# Tuning a nanobody against a ferric uptake regulator family protein

The target is a ferric uptake regulator family protein: METGSLLSEFFRAIQNNPCIGPSHVSFYAALIELQKEKGYKEPIVIKRIEVMSMARIAGISTYHRLLKDLVAGGYIRYEARFDRKGSRVYL

The starting nanobody, with both chains numbered sequentially: QVQLVETGGGLVQAGGSLRLSCAASGNISSIGTMGWFRQAPGKQRELVAAISISGNTDYADSVKGRFTISRDNTKGSVYLQMNSLKPEDTAVYYCAAIALYEDEGEIYYWGRGTQVTVSS

The two are predicted to dock like this:
């Protein structure tokens, strides 16, 4: 698994999208680190509090705004679940 | 806002089949995961099946192999094919959806429900 390759590809992908700022980069980097911690599995199963803690995101509304921007830009896929097992994320 | 409307419920004999449909209206582009819940008299509402926008499915153990969930992302529709029905499947079936809103986070929408009755 090439964690550095994921981040490099992300930076390449966002070159022409001015809506993606430093907080989005922190969010994406947190997802990369969580994937590593969870055994390089895809999808990554995450809970909001894990991402917020690692990415230093203080507010829930900020979390969802950043998440929505990353999904809308096609940089991640995100699948909420009705149970409490966490959401699926694909990098 | 998203509104969900279920159709296809009814009375069927054990061993029979029904197909439930759910149509979403409103801001359907914000809808991610959709699913079906059911509530039998005197019981808590339980998840029956869920399907993500990319097609990943989850099923309750009690319905695996008998029920199939599918969706049409362009219409905002979700379907539940129910085969080999048993009297214990009798319940009100609710369509559900999770939408992601920028300021409010994940919001859950529920239909009014459709009755499914399986006679022995």
């Amino acid at each position: 698994m090439e964690t550095g390759s994921l981040l490099s590809e992300f930076f390449r992908a966002i070159q022409n999208n001015p809506c993606i700022g430093p907080s989005h980069v922190s969010f994406y980097a947190a997802l990369i680190e969580l994937q590593k911690e969870k055994g390089y599995k895809e999808p990554i199963v995450i809970k909001r509090i894990e991402v917020m803690s690692m990415a230093r995101i203080a507010g829930i509304s900020t979390y969802h705004r950043l998440l929505k921007d990353l999904v809308a830009g096609g940089y991640i896929r995100y699948e909420a679940r009705f149970d409490r097992k966490g959401s699926r994320v694909y990098l | 806002q998203v509104q969900l409307v279920e159709t296809g419920g009814g009375l069927v004999q054990a061993g029979g089949s029904l197909r439930l449909s759910c149509a979403a209206s409103g801001n359907i582009s914000s809808i991610g995961t959709m699913g079906w819940f059911r509530q039998a008299p005197g019981k808590q509402r339980e998840l029956v099946a869920a399907i993500s926008i990319s097609g990943n499915t989850d099923y309750a153990d009690s319905v695996k192999g008998r029920f199939t969930i599918s969706r049409d992302n362009t219409k905002g529709s979700v379907y539940l094919q129910m085969n080999s029905l048993k009297p214990e499947d009798t319940a009100v079936y609710y369509c559900a959806a999770i939408a992601l809103y920028e300021d409010e986070g994940e919001i859950y929408y529920w239909g009014r429900g459709t009755q499914v009755t399986v006679s022995s």

All structures and binding effects here are computed rather than measured, and may be mistaken.

## 1. Two swaps in CDR3

What do the nanobody swaps Leu100 to Ile and Tyr108 to Asn do to predicted affinity?

Result: They lower it. Leu100 rests against the target's His64, Leu67 and Lys68, whereas Ile only grazes Tyr78 as the binder shifts. Asn108 gives up the tyrosine's contact with target Phe82. Lost nonpolar packing probably outweighs some new hydrogen bonds. The starting design remains the template, the best so far.

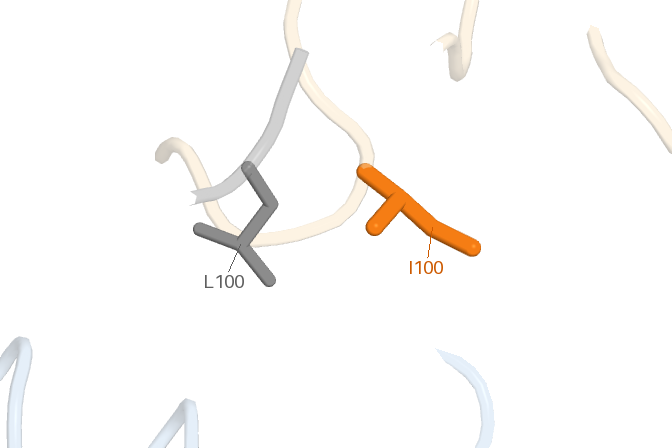
Leu100 to Ile, with the old binder overlaid on the new pose; close-ups show old side chains gray, new ones orange and target residues, where close enough, blue. In every panel, a dashed line is a polar contact in that particular model; the text follows the consensus of the predictions, so the two can differ.

## 2. Two swaps in CDR2

Do Ser54 to Tyr and Thr57 to Pro favour modelled binding or disfavour it?

Result: They favour it, and this variant becomes the template. Ser54 hydrogen-bonds to target Glu79. In a shifted pose, the larger Tyr lies along the target strand from Arg77 to Glu79 and hydrogen-bonds to Tyr78's backbone, a plausible source of the gain. Neither Thr57 nor Pro57 makes lasting contact.

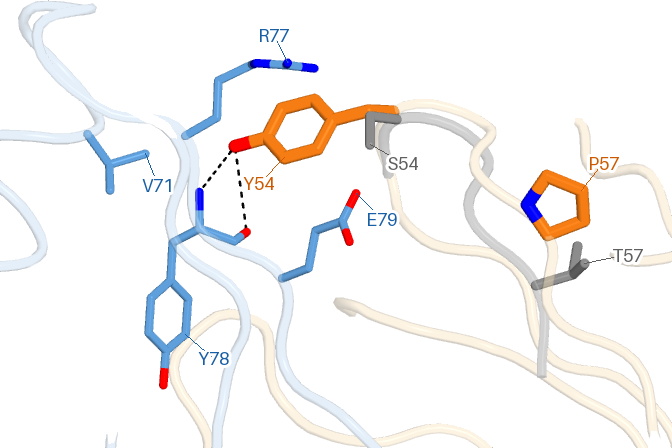
Ser54 to Tyr and Thr57 to Pro, with target Val71, Arg77, Tyr78 and Glu79.

## 3. CDR2 and CDR3

True or false: compared with the template, Tyr54 to Ser and Glu104 to Asp change predicted binding very little.

Result: False; it deteriorates sharply. Asp104 preserves the salt bridge to target Arg48, so suspicion falls on Ser54, which trades the ring's broad strand contact for a hydrogen bond to Glu79. The template stays.

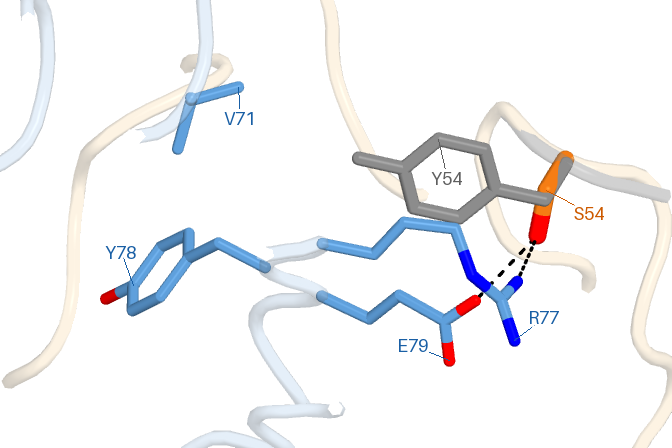
Tyr54 to Ser, with target Val71, Arg77, Tyr78 and Glu79.

## 4. Four swaps across CDR2 and CDR3

Say whether Ser52 to Lys, Asp58 to Asn, Asp103 to Glu and Gly105 to Ala hurt or help predicted binding.

Result: They hurt badly and are dropped. In the template, Ser52 hydrogen-bonds to target Glu79, Asp58 pairs with Arg81 and Arg88, Asp103 pairs with Arg48, and Gly105 skims the Phe82 loop. The variant cannot be placed reliably, so the cause is unclear.

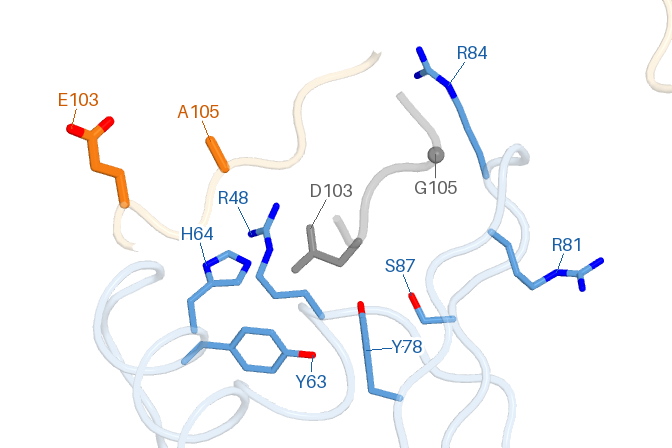
Asp103 to Glu and Gly105 to Ala, overlaid on the earlier pose, with target residues including Arg48, His64 and Arg81.

## 5. CDR1 and CDR3

What do Gly32 to Asn and Tyr108 to Gln do to computed affinity?

Result: They raise it, giving a new template. Gly32 has no stable contact, while Asn's amide can bridge backbone groups and here hydrogen-bonds to the main chain of target Tyr78 and Ala80. Gln108 brushes Phe82, which Tyr108 had left by variant 2. The pose also moves, restoring a hydrogen bond from binder Glu106 to target Tyr78, so credit is hard to assign.

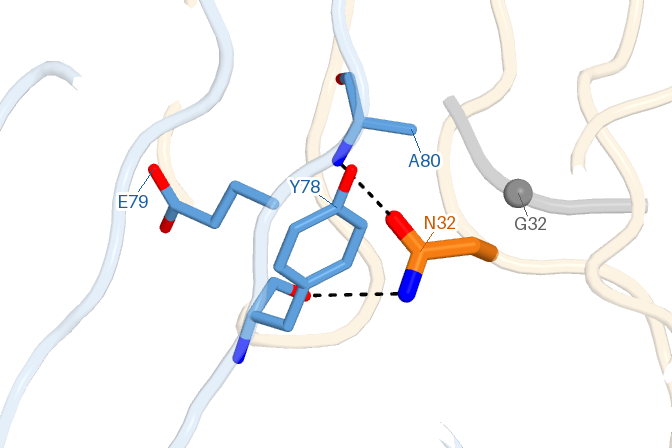
Gly32 to Asn, with target Tyr78, Glu79 and Ala80.

## 6. Neighbours in CDR2

Do Ile53 to Ser and Tyr54 to Ser favour predicted binding or disfavour it?

Result: They strongly disfavour it and are discarded. Ile53 has only a faint contact with target Tyr78 to lose. The larger loss is probably Tyr54's packing and backbone hydrogen bond, since Ser54 scarcely reaches target Arg77 and Glu79.

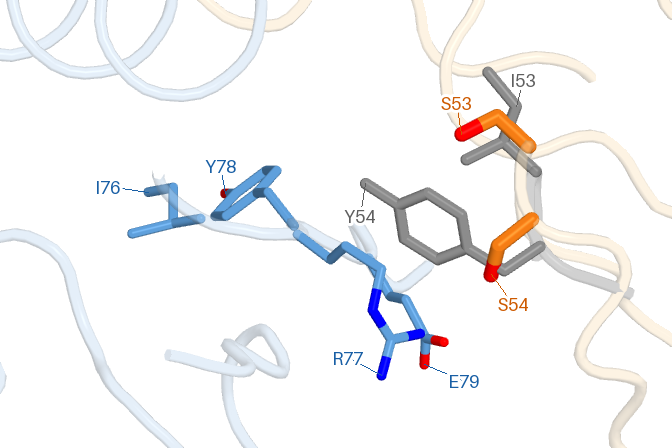
Ile53 to Ser and Tyr54 to Ser, with target Ile76 through Glu79.

## 7. Another CDR2 pair

True or false: Tyr54 to Arg and Pro57 to Thr change modelled binding very little.

Result: False; it falls steeply, and the template stands. Arg54 reaches target Arg77 but brings positive charges together and loses the hydrogen bond to Tyr78. Position 57 stays out of contact. Size alone seems insufficient at 54.

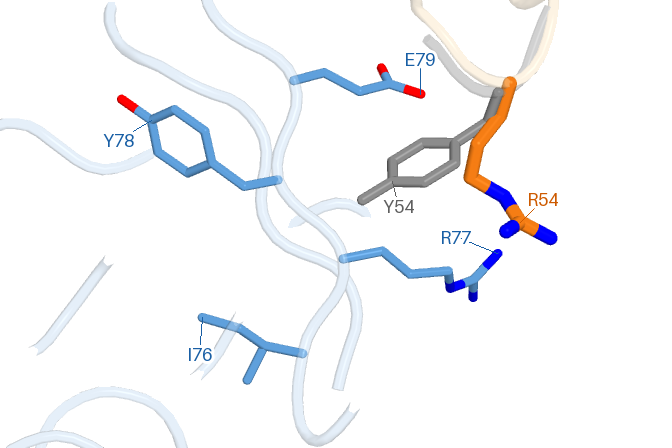
Tyr54 to Arg, with target Ile76 through Glu79.

## 8. Positions 52 and 58 in CDR2

Say whether Ser52 to Lys and Asp58 to Ala hurt or help computed binding.

Result: They hurt greatly and are set aside. As in variant 4, no dependable pose emerges. Lysine may be too long for Ser52's spot against target Glu79, despite the opposite charge, and alanine cannot replace Asp58's salt bridges. Either could be responsible.

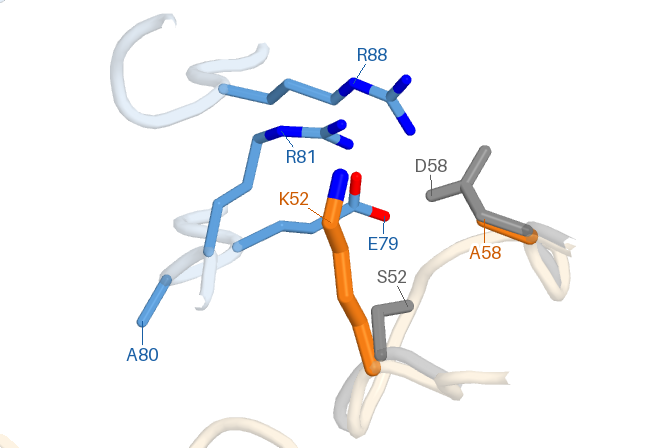
Ser52 to Lys and Asp58 to Ala, overlaid on the earlier pose, with target Glu79, Ala80, Arg81 and Arg88.

## 9. Positions 97 and 105 in CDR3

What do Ala97 to Arg and Gly105 to Ser do to expected affinity?

Result: They lower it greatly, leaving the template unchanged. Position 97 grazes target Phe82 either way, and 105 exchanges a light touch on His64 for one on Arg84. These contacts do not explain the drop.

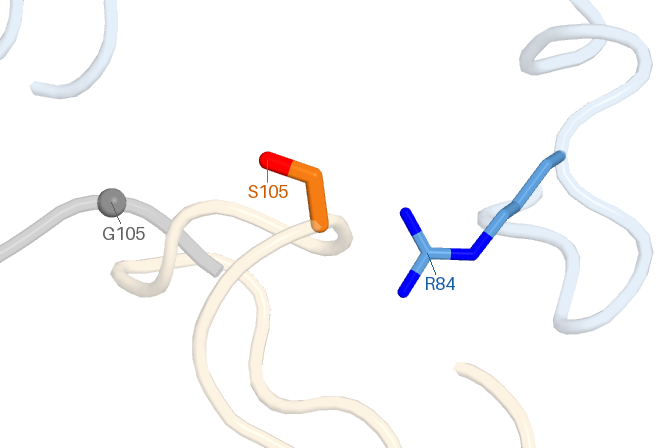
Gly105 to Ser, with the old binder overlaid on the new pose, beside target Arg84.

## 10. Positions 54 and 58 in CDR2

Do Tyr54 to Val and Asp58 to Arg favour predicted binding or disfavour it?

Result: They disfavour it heavily and are dropped. Val54 reaches only Arg77 of the three target residues that tyrosine covers. Arg58 replaces two salt bridges with a positive charge beside target Arg81, which likely repels it.

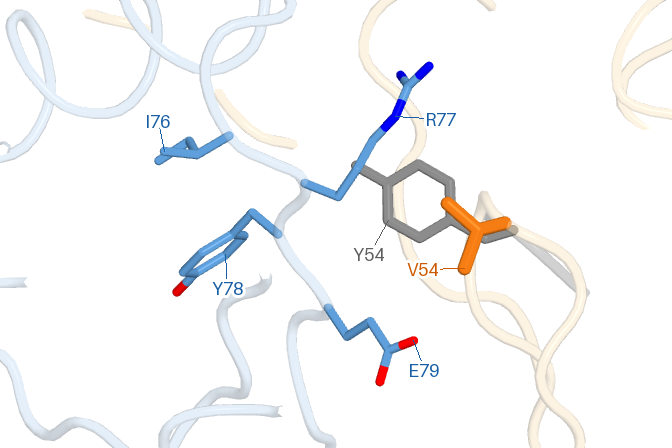
Tyr54 to Val, with target Ile76 through Glu79.

## 11. Positions 35 in CDR1 and 98 in CDR3

True or false: Gly35 to Phe and Ile98 to Leu change computed binding very little.

Result: False; it worsens sharply, so the template stays. Leu98 keeps isoleucine's contacts with target Ala80, Arg81 and Phe82. Phe35 presses against Phe82, which glycine hardly meets, but the pose shifts and binder Thr33, Ala50 and Ala96 lose that ring. The added bulk may fill the space Phe82 needs.

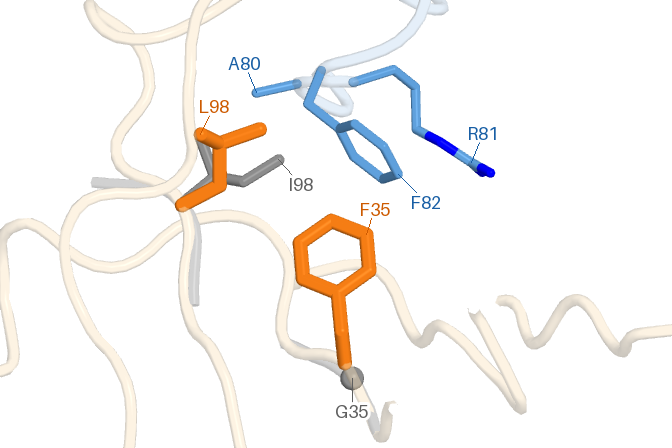
Gly35 to Phe and Ile98 to Leu, with target Ala80, Arg81 and Phe82.

## 12. Positions 58 in CDR2 and 106 in CDR3

Say whether Asp58 to Trp and Glu106 to Tyr hurt or help modelled binding.

Result: They hurt and are not kept. Trp58 finds no lasting partner where aspartate pairs with two target arginines. Tyr106 merely brushes target Ala80, giving up glutamate's hydrogen bond and packing with Tyr78. Neither ring appears to make up for the lost polar contacts.

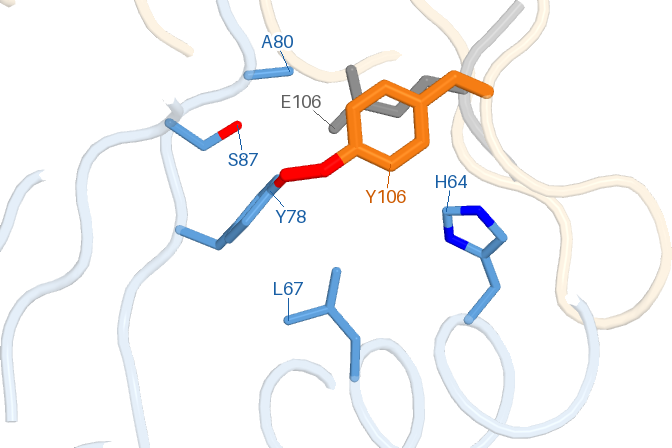
Glu106 to Tyr, with target His64, Leu67, Tyr78, Ala80 and Ser87.

## 13. One CDR2 swap and three in CDR3

What do Tyr54 to Pro, Ala97 to Val, Ile98 to Thr and Glu106 to Tyr do to predicted affinity?

Result: They cut it severely, and the template holds. No trustworthy pose remains to inspect. Tyr54 and Glu106 normally grip the target strand and Ile98 the adjoining loop, so replacing them together plausibly undermines both patches.

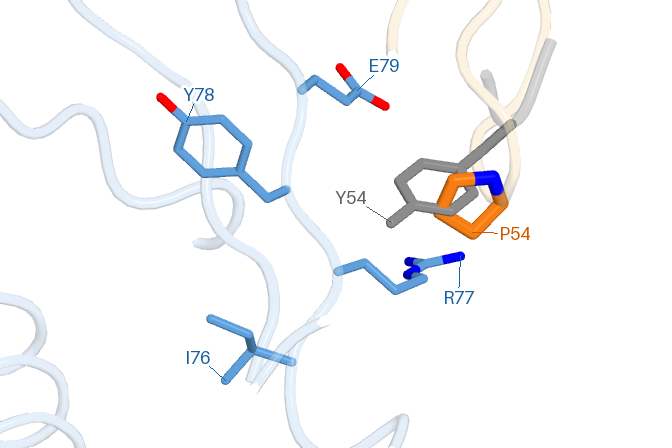
Tyr54 to Pro, with target Ile76 through Glu79.

## 14. Positions 35 in CDR1 and 102 in CDR3

Do Gly35 to Met and Glu102 to Gln favour computed binding or disfavour it?

Result: They strongly disfavour it and are discarded. Gln102 removes a negative charge near target Asp69, but loses contact with Lys68 and moves its backbone hydrogen bond from Arg65 to His64. Met35 meets target Phe82 while binder Thr33, Phe37 and Ala50 lose it in a shifted pose, again suggesting crowding.

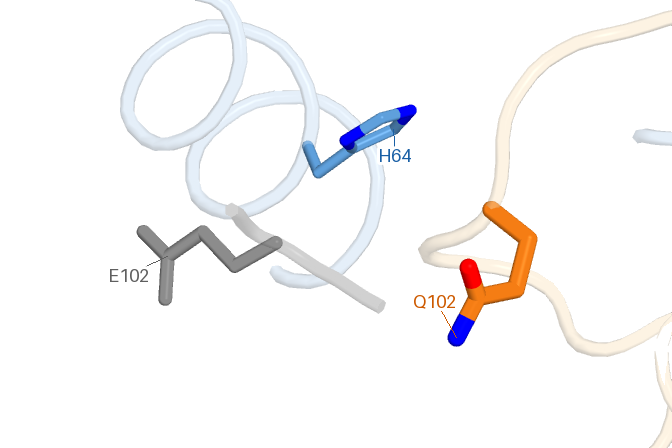
Glu102 to Gln, with the old binder overlaid on the new pose, beside target His64.

## 15. Position 58 in CDR2 and three in CDR3

True or false: Asp58 to Glu, Tyr101 to Leu, Glu104 to Arg and Gly105 to Pro change predicted binding very little.

Result: False; it improves, and this becomes the template. Glu58 keeps the salt bridge to target Arg81, though not Arg88. Leu101 and Arg104 only skim the target's His64 helix. Pro105 nestles against Ile60 and His64, where glycine offers little, and may stiffen CDR3. Binder Gln108 also settles against target Phe82. No single swap can claim the gain.

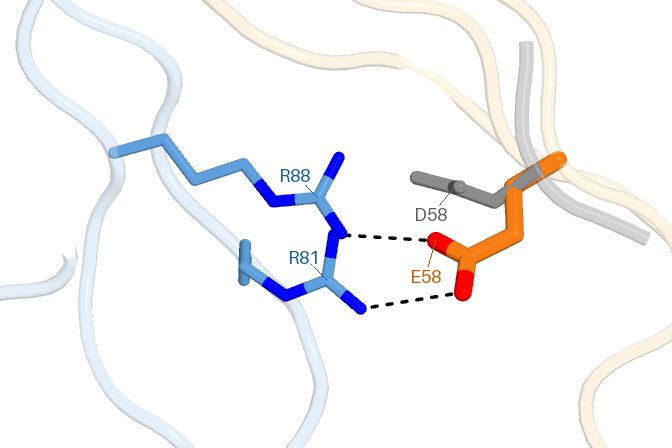
Asp58 to Glu, with target Arg81 and Arg88.

## 16. Positions 52 and 56 in CDR2

Say whether Ser52 to Gly and Asn56 to His hurt or help expected binding.

Result: They hurt, so the template stays. Ser52 and Asn56 both hydrogen-bond to target Glu79, while their replacements make only glancing contact. A new bond from binder Tyr54's backbone to Glu79 apparently fails to compensate.

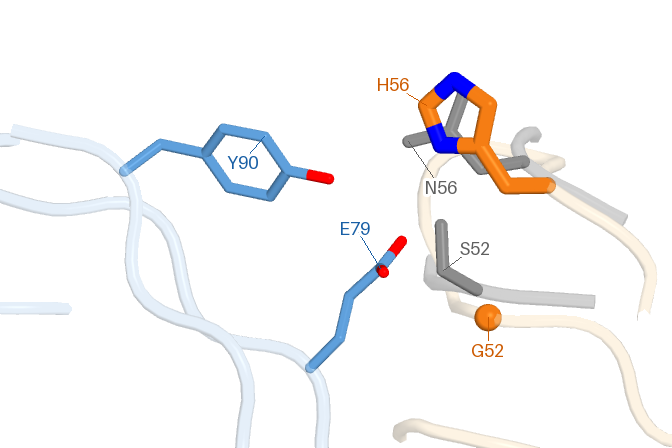
Ser52 to Gly and Asn56 to His, with target Glu79 and Tyr90.

## What this target wants

The best design is variant 15, which carries the swaps from variants 2 and 5 too. Its modelled interface is confident, and it is predicted to bind far better than the start.

Its sequence: QVQLVETGGGLVQAGGSLRLSCAASGNISSINTMGWFRQAPGKQRELVAAISIYGNPEYADSVKGRFTISRDNTKGSVYLQMNSLKPEDTAVYYCAAIALLEDRPEIQYWGRGTQVTVSS

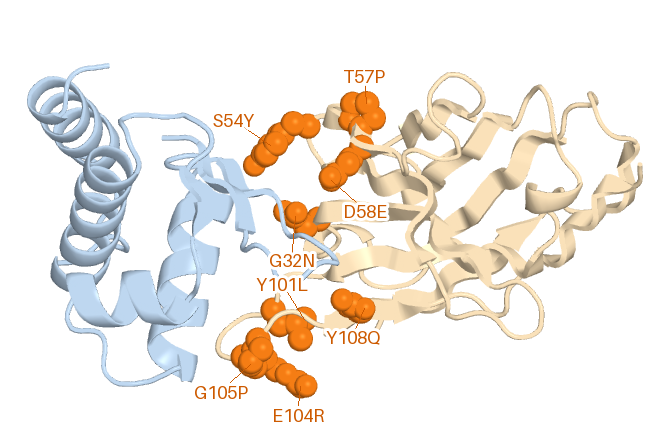
The final complex, with the target pale blue, the binder pale orange and side chains that differ from the start as orange spheres.

The predictions favour a largely nonpolar cradle for target Phe82, made from binder Thr33, Phe37, Ala50, Ala96, Ile98 and Gln108, with Gly35 leaving room.

Along the target's Arg77 to Ala80 stretch, they favour tyrosine at binder position 54 for packing and a backbone hydrogen bond, with Asn32 and Thr33 also bonding to the target backbone. Compact donors at 52 and 56 suit target Glu79, an acid at 58 suits Arg81, and glutamate at 106 suits Tyr78. Against the target's helices, nonpolar Leu100 and Pro105 supply packing.

The modelled results argue against bulk at 35, lysine at 52, replacing Tyr54 and removing the negative charge at 58. Every variant combines swaps, so these preferences remain inferences.